A binder for this site on the DUF3848 domain-containing protein from Eubacteriales has to cover a hydrophobic helical patch while accommodating the acidic side chains and loop arginines around it. All structures and binding effects described here were computed, and none was measured.

The target sequence was: MTKQQMKVVAQAEHEMFCLRDLLEGSVPAKVMNRAYEYVIKQDLLSVLRETPLTHQQLSVLTPQRRPLDFLYRLWLKTEYSHIDALRSAVRRETRRIYLKRQTEAFRKEHPMG

The starting design, a 73-residue minibinder, was: MSEEEEEFLRKAEEVAERVVKKHRKKGADFVSLSIFKEAMRELKRELGDDAVIDEDQYWIFEDLLYDEFDRSS

Predicted complex (target, then binder):
Amino acid sequence: MTKQQMKVVAQAEHEMFCLRDLLEGSVPAKVMNRAYEYVIKQDLLSVLRETPLTHQQLSVLTPQRRPLDFLYRLWLKTEYSHIDALRSAVRRETRRIYLKRQTEAFRKEHPMG
Amino acid sequence: MSEEEEEFLRKAEEVAERVVKKHRKKGADFVSLSIFKEAMRELKRELGDDAVIDEDQYWIFEDLLYDEFDRSS
């Protein structure tokens, strides 16, 4: 990971600590209302830690004091629906399992090949 | 702006300046997590140890720390 990306990750880690600190001081109802934001920001932090970014991509993030919130706000503006993603995953994985079972049933009927 | 908001800002600016000045003498050039934790502890003592810092105040204080480091860079 480049020095530039390490700086962005360090800044994001600082931001994540601050968010957690704020939520730990909040009443439970407020914490629950922000659960989606918290999980998405944890995932964004993992993306920043695990996904090499180019210098050009990092140049957008290095000026941000709160890069997770910056990315989260961009995420909210996408037409991506969390429910649509879950729907797609459910459809894809249940079909994959069904097809695997059909392949296993075929092999039982034709064990020599 | 309310008297309470003005008093918060005055104390927050004083703490940010003091903490940043201390750490710049030690060679720091950015707001590390340890610097932030120290600054927040000092702010809470200035406001009263059981003071509740709302979210707007929390981010305002973090920005004051960043501003203070930027002022010297």

Binder helices 2 and 3 lay across target H14, F17, C18 and L22, and acidic residues of helix 3 paired with target R34, R65 and R66. Replacements were always made in the binder, each variant being built on and compared with the best design so far, the current lead.

The first variant, I53L, altered a loop residue with no steady target contact. Against the target, it was predicted to perform on par with the starting design, which remained the lead. L53 grazed target L22 and binder F36 gained packing on target F17, apparently to little effect.

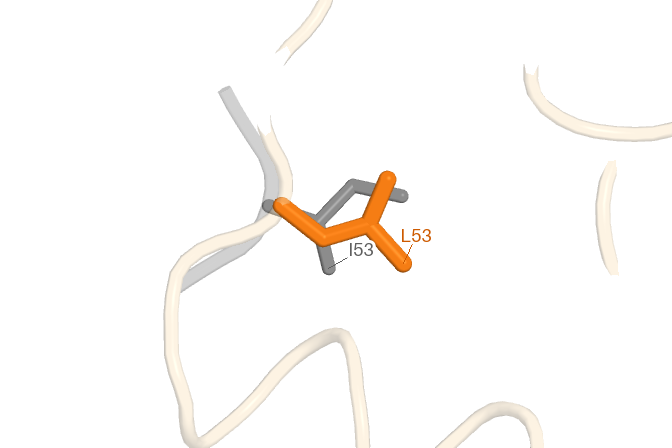
I53L is shown with no target residue near enough to draw; in the close-ups, old side chains are gray, new ones orange and target residues blue. Each close-up shows one of several predicted models, with close polar atoms joined by dashes; some don't hold up in repeat predictions, and the text doesn't count them.

F36V shrank a helix 2 residue that packed on target H14 and C18. The computed verdict was improved binding, and this variant became the current lead. V36 only brushed those residues, but its neighbors rearranged. Binder L33 moved from target H14 to C18, and binder K37 left target F17 for a salt bridge with target D21. Binder E55 gained packing on target R34, while binder Y58 lost it on D21. Removing the ring may have let the helix settle more comfortably.

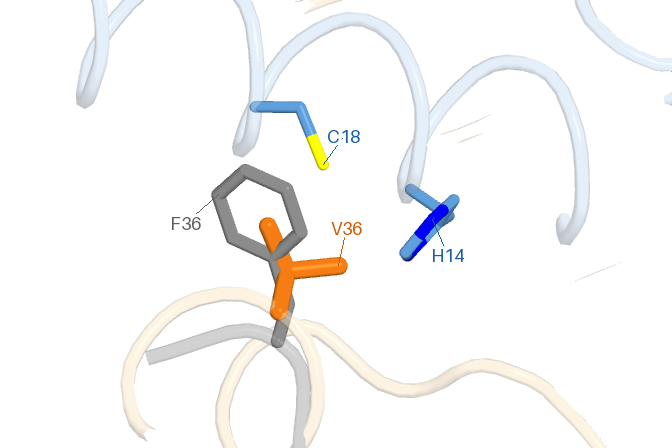
F36V is shown near target H14 and C18, with the old binder laid onto the new pose.

E3P/W59N/L64M changed two residues without steady contacts, along with W59 of helix 3, which packed on target C18, L19, L22 and R66. The prediction, in short, was much worse binding. No reliable pose emerged. Losing the indole was a plausible cause, although proline can also disturb a helix.

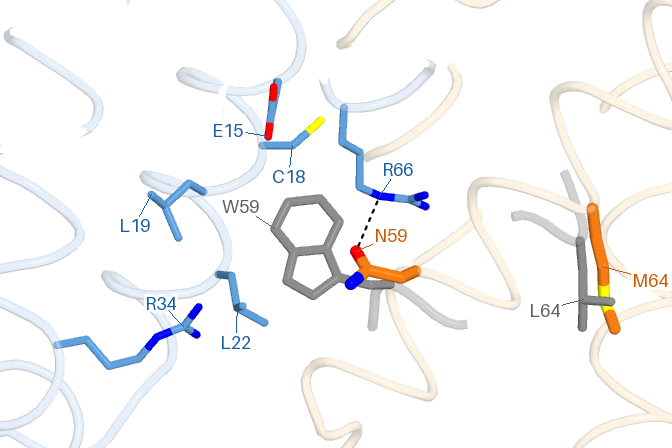
W59N and L64M are shown with target E15, C18, L19, L22, R34 and R66.

W59N was then tried alone, removing the same packing. It was predicted to perform far worse than the current lead, and again could not be placed with confidence. This replacement was therefore damaging enough by itself, probably because asparagine left hydrophobic surface uncovered and nothing else in this background filled the gap.

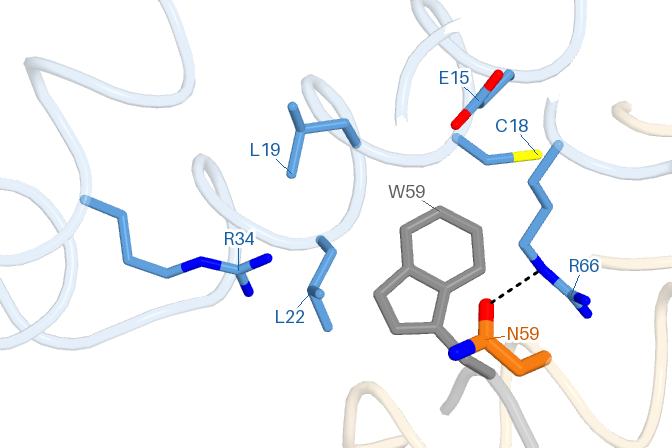
W59N is shown with target E15, C18, L19, L22, R34 and R66.

E13R/V36F/S73A restored the ring where valine had brushed target H14 and C18, and changed two binder positions lacking steady contacts. The modelled verdict was impaired binding. F36 packed on target C18, while binder L33 and K37 returned to their starting partners. This fitted the earlier preference for valine, although the other replacements could have contributed.

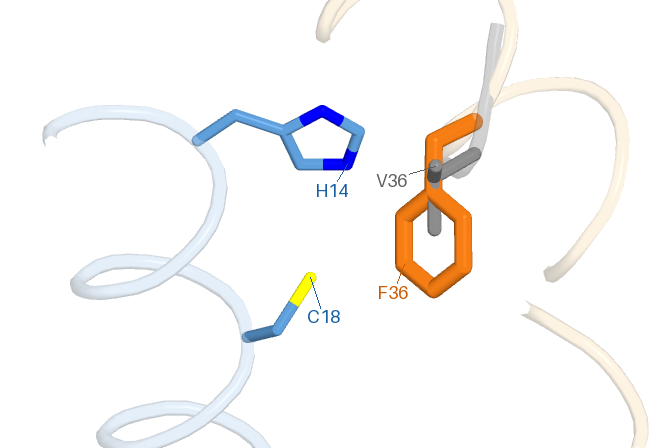
V36F is shown near target H14 and C18, with the old binder laid onto the new pose.

V31I enlarged a loop residue at the edge of target H14. The expected result was no change in binding, and the lead stood. I31 made a backbone hydrogen bond to H14, perhaps too exposed to water to be worth much.

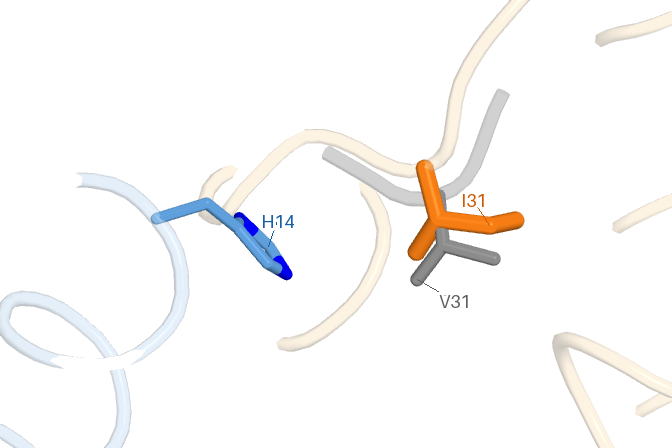
V31I is shown beside target H14.

K25E/V36L/E62D changed the noncontacting K25, the lightly touching V36, and E62, which hydrogen-bonded to target H14 and paired with target R66. It was predicted to match the current lead and was not kept. D62 preserved both interactions, and L36 packed on target H14 and F17. Binder V31, L33 and K37 gained packing there too, but the contacts acquired with F36V were lost, so gains and losses may have cancelled.

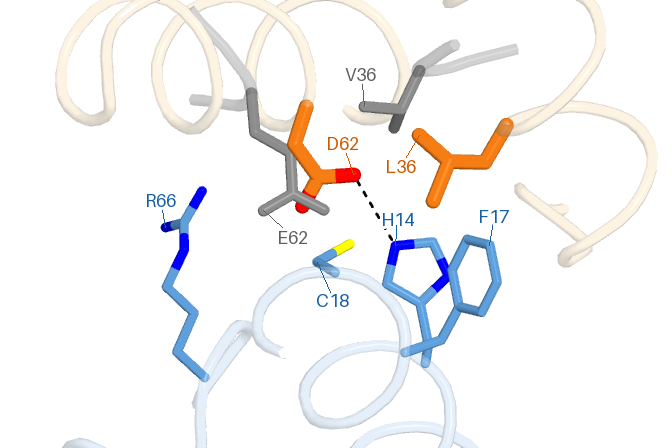
E62D and V36L are shown with target H14, F17, C18 and R66.

E55K/D63Y/Y66V altered three residues of helix 3. E55 packed on target L22 and R34, D63 formed salt bridges with target R65 and R66, and Y66 hydrogen-bonded to target Q11 and packed on R65. The computed verdict was severe impairment, with no dependable pose. Removing acids and adding lysine near arginines probably spoiled the charge match, though no single replacement could be blamed.

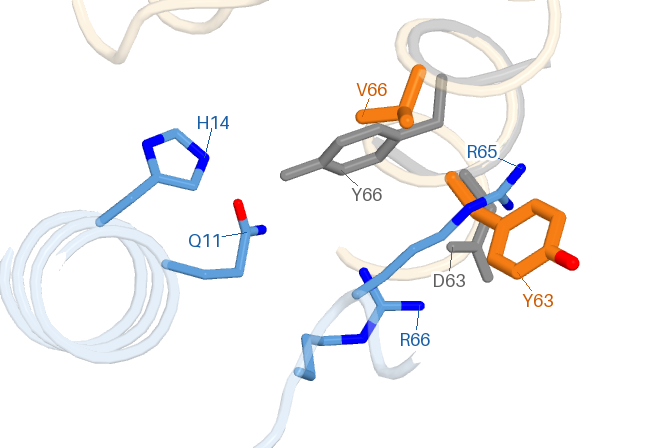
D63Y and Y66V are shown with target Q11, H14, R65 and R66, with the variant laid onto the earlier design's pose.

E62M put a hydrophobic side chain in place of the carboxylate that engaged target H14 and R66. The short prediction was worse binding, and the pose became uncertain. Methionine could not form the salt bridge and, with binder W59 still present, may have had little room to compensate by packing.

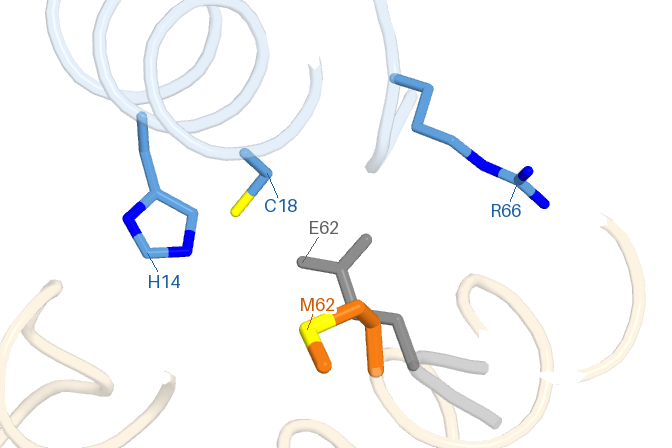
E62M is shown with target H14, C18 and R66.

I53L, at the loop position without steady contacts, was next tried on the F36V background. Here it was predicted to perform worse than the current lead. L53 again grazed target L22, and binder Y58 regained packing on target D21, but the binder's L33 lost target C18 and its K37 lost the bridge to D21. A once neutral replacement thus seemed to disturb the arrangement that valine had allowed.

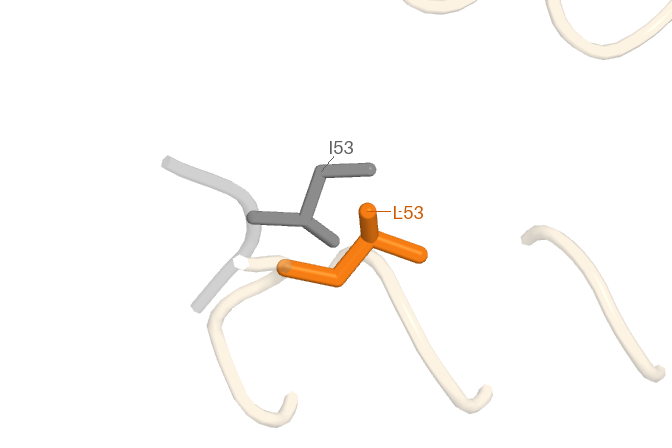
I53L is shown with no target residue close enough to draw.

K37E reversed the charge of the helix 2 lysine that packed against and paired with target D21. The modelled verdict was impairment, and no clear binding position was found. Repulsion between the two carboxylates was a likely reason.

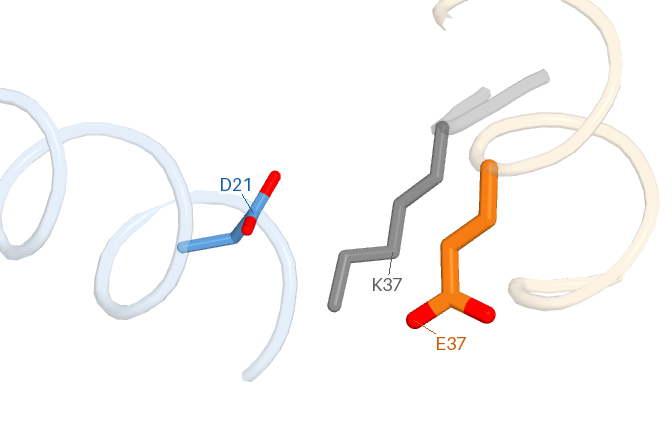
K37E is shown beside target D21.

V31L/K37T/E55L changed the valine bordering target H14, the lysine paired with target D21, and the glutamate lying on target L22 and R34. In brief, much weaker binding was expected. The model gave no trustworthy complex, possibly because two charged residues had lost their match with the target at once.

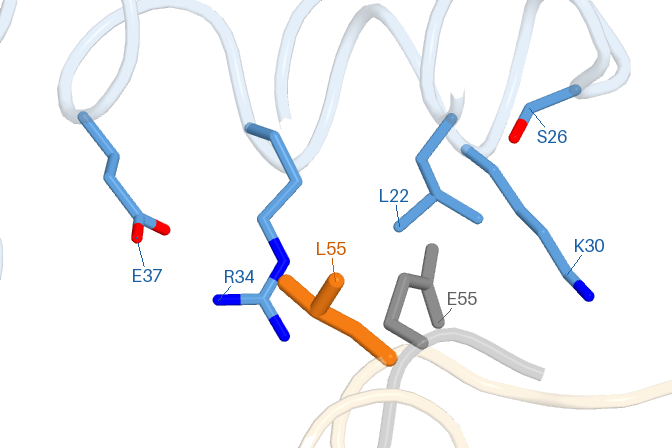
E55L is shown with target L22, S26, K30, R34 and E37.

L33F/E55I/Y58F altered L33, which packed on target F17 and C18, and E55, which lay on target L22 and R34. Y58 packed on target C18 and L22 and hydrogen-bonded to target D21 and the C18 backbone. The variant was predicted to perform far worse than the current lead, and its placement was unresolved. The missing hydroxyl, the missing charge or crowding by F33 could each have mattered.

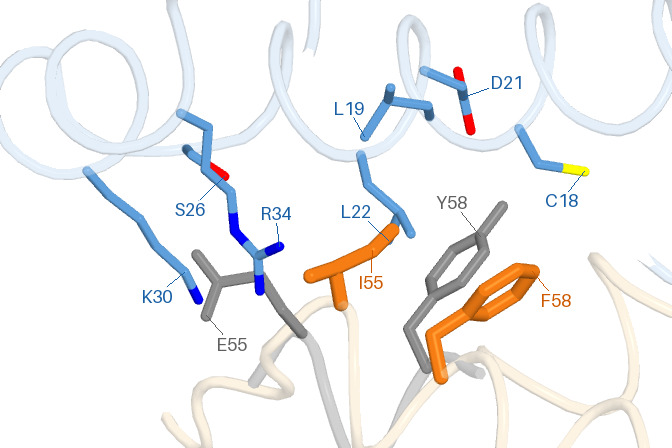
E55I and Y58F are shown with target C18, L19, D21, L22, S26, K30 and R34.

Y58W/W59Q/E62V replaced the two aromatics over target C18 and L22, together with the glutamate engaging target H14 and R66. The computed verdict was severe impairment, without a credible pose. Tryptophan lacked the tyrosine hydroxyl, and valine may have been too short to cover the surface that W59 vacated.

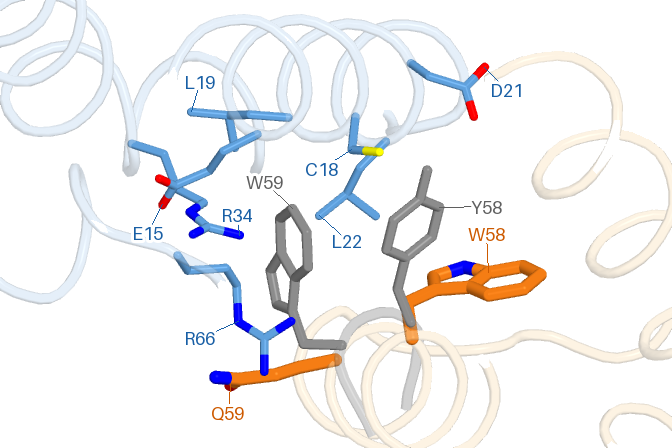
W59Q and Y58W are shown with target E15, C18, L19, D21, L22, R34 and R66, with the variant laid onto the earlier design's pose.

L33M/V36I/D63E made conservative changes to the two helix 2 residues facing target H14, F17 and C18, and to the aspartate bridging target R65 and R66. The short prediction was much worse binding. No firm pose was obtained, and since charge and hydrophobicity were preserved, the contacts offered no clear explanation.

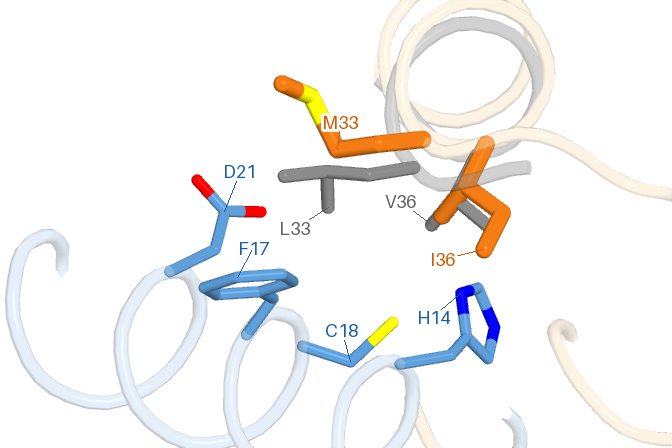
L33M and V36I are shown with target H14, F17, C18 and D21, with the variant laid onto the earlier design's pose.

D63K reversed the charge that paired with target R65 and R66. It was predicted to perform far worse than the current lead and could not be positioned reliably. A lysine facing these arginines presumably turned attraction into repulsion.

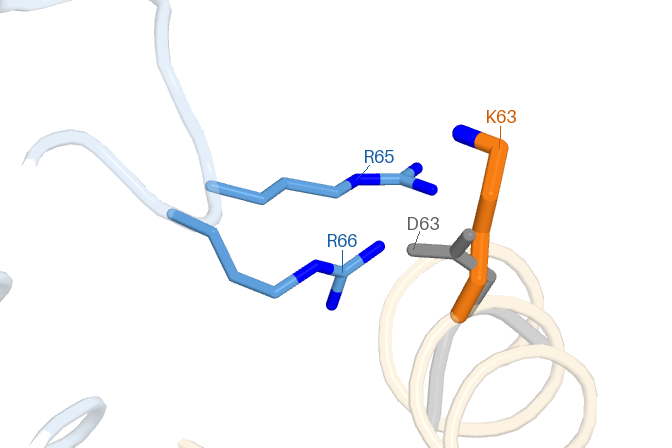
D63K is shown with target R65 and R66, with the variant laid onto the earlier design's pose.

R10E/W59N/E62M changed the noncontacting R10 of helix 1, the tryptophan on target C18, L19, L22 and R66, and the glutamate engaging target H14 and R66. The computed verdict was a large improvement, and this variant became the current lead. N59 packed on target R66, M62 packed on target H14 and C18, and E10 made no steady contact. Binder V31, L33 and V36 gained packing on H14, while the contacts acquired with F36V were lost.

W59N and E62M had each been unfavorable alone. Together, the smaller asparagine may have made room for methionine, which in turn covered part of the surface left bare. R10E might also have helped, through overall charge or the binder's fold, and no variant separated these effects.

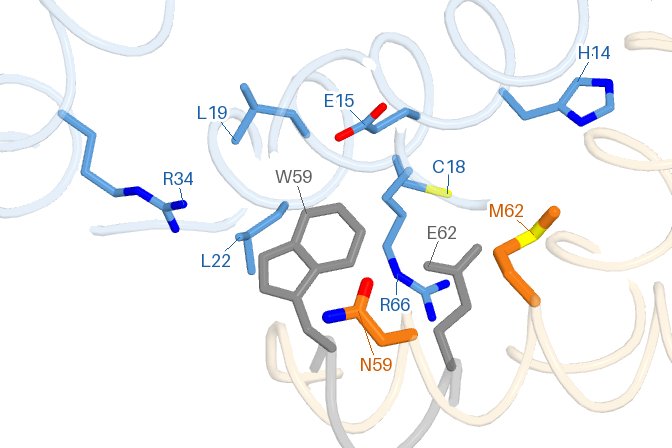
W59N and E62M are shown with target H14, E15, C18, L19, L22, R34 and R66.

The best design overall carried R10E/F36V/W59N/E62M. It had a confidently modelled interface and was predicted to bind far better than the starting design.

Its sequence was: MSEEEEEFLEKAEEVAERVVKKHRKKGADFVSLSIVKEAMRELKRELGDDAVIDEDQYNIFMDLLYDEFDRSS

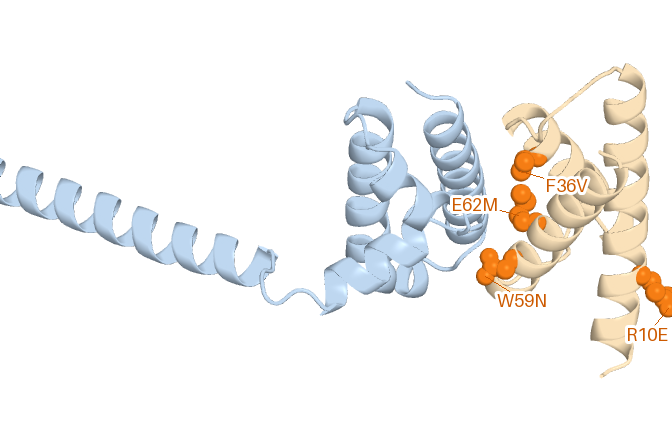
The whole final complex is shown with the target pale blue, the binder pale orange and the side chains that differ from the start as orange spheres.

The predictions favored nonpolar cover for target H14, F17 and C18, supplied by binder V31, L33, V36, M40 and M62, with valine preferred over phenylalanine at 36. Binder Y58 added a ring on target C18 and L22 and a hydrogen bond to target D21, while binder Y66 engaged target H14 and R65. Binder positions 59 and 62 were best treated as a pair: tryptophan went with an acid, and asparagine with methionine in the presence of E10.

Around this patch, the predictions favored complementary charge. Binder D63, D67 and D70 faced target R65, with D63 also reaching R66. Binder E55 paired with target R34 despite nearby target E37, though it was never replaced alone. Binder K44 paired with target D21, and binder K37 lay on target F17. The modelled outcomes argued against a positive charge at binder position 63, an acid at 37, and either W59N or E62M on its own.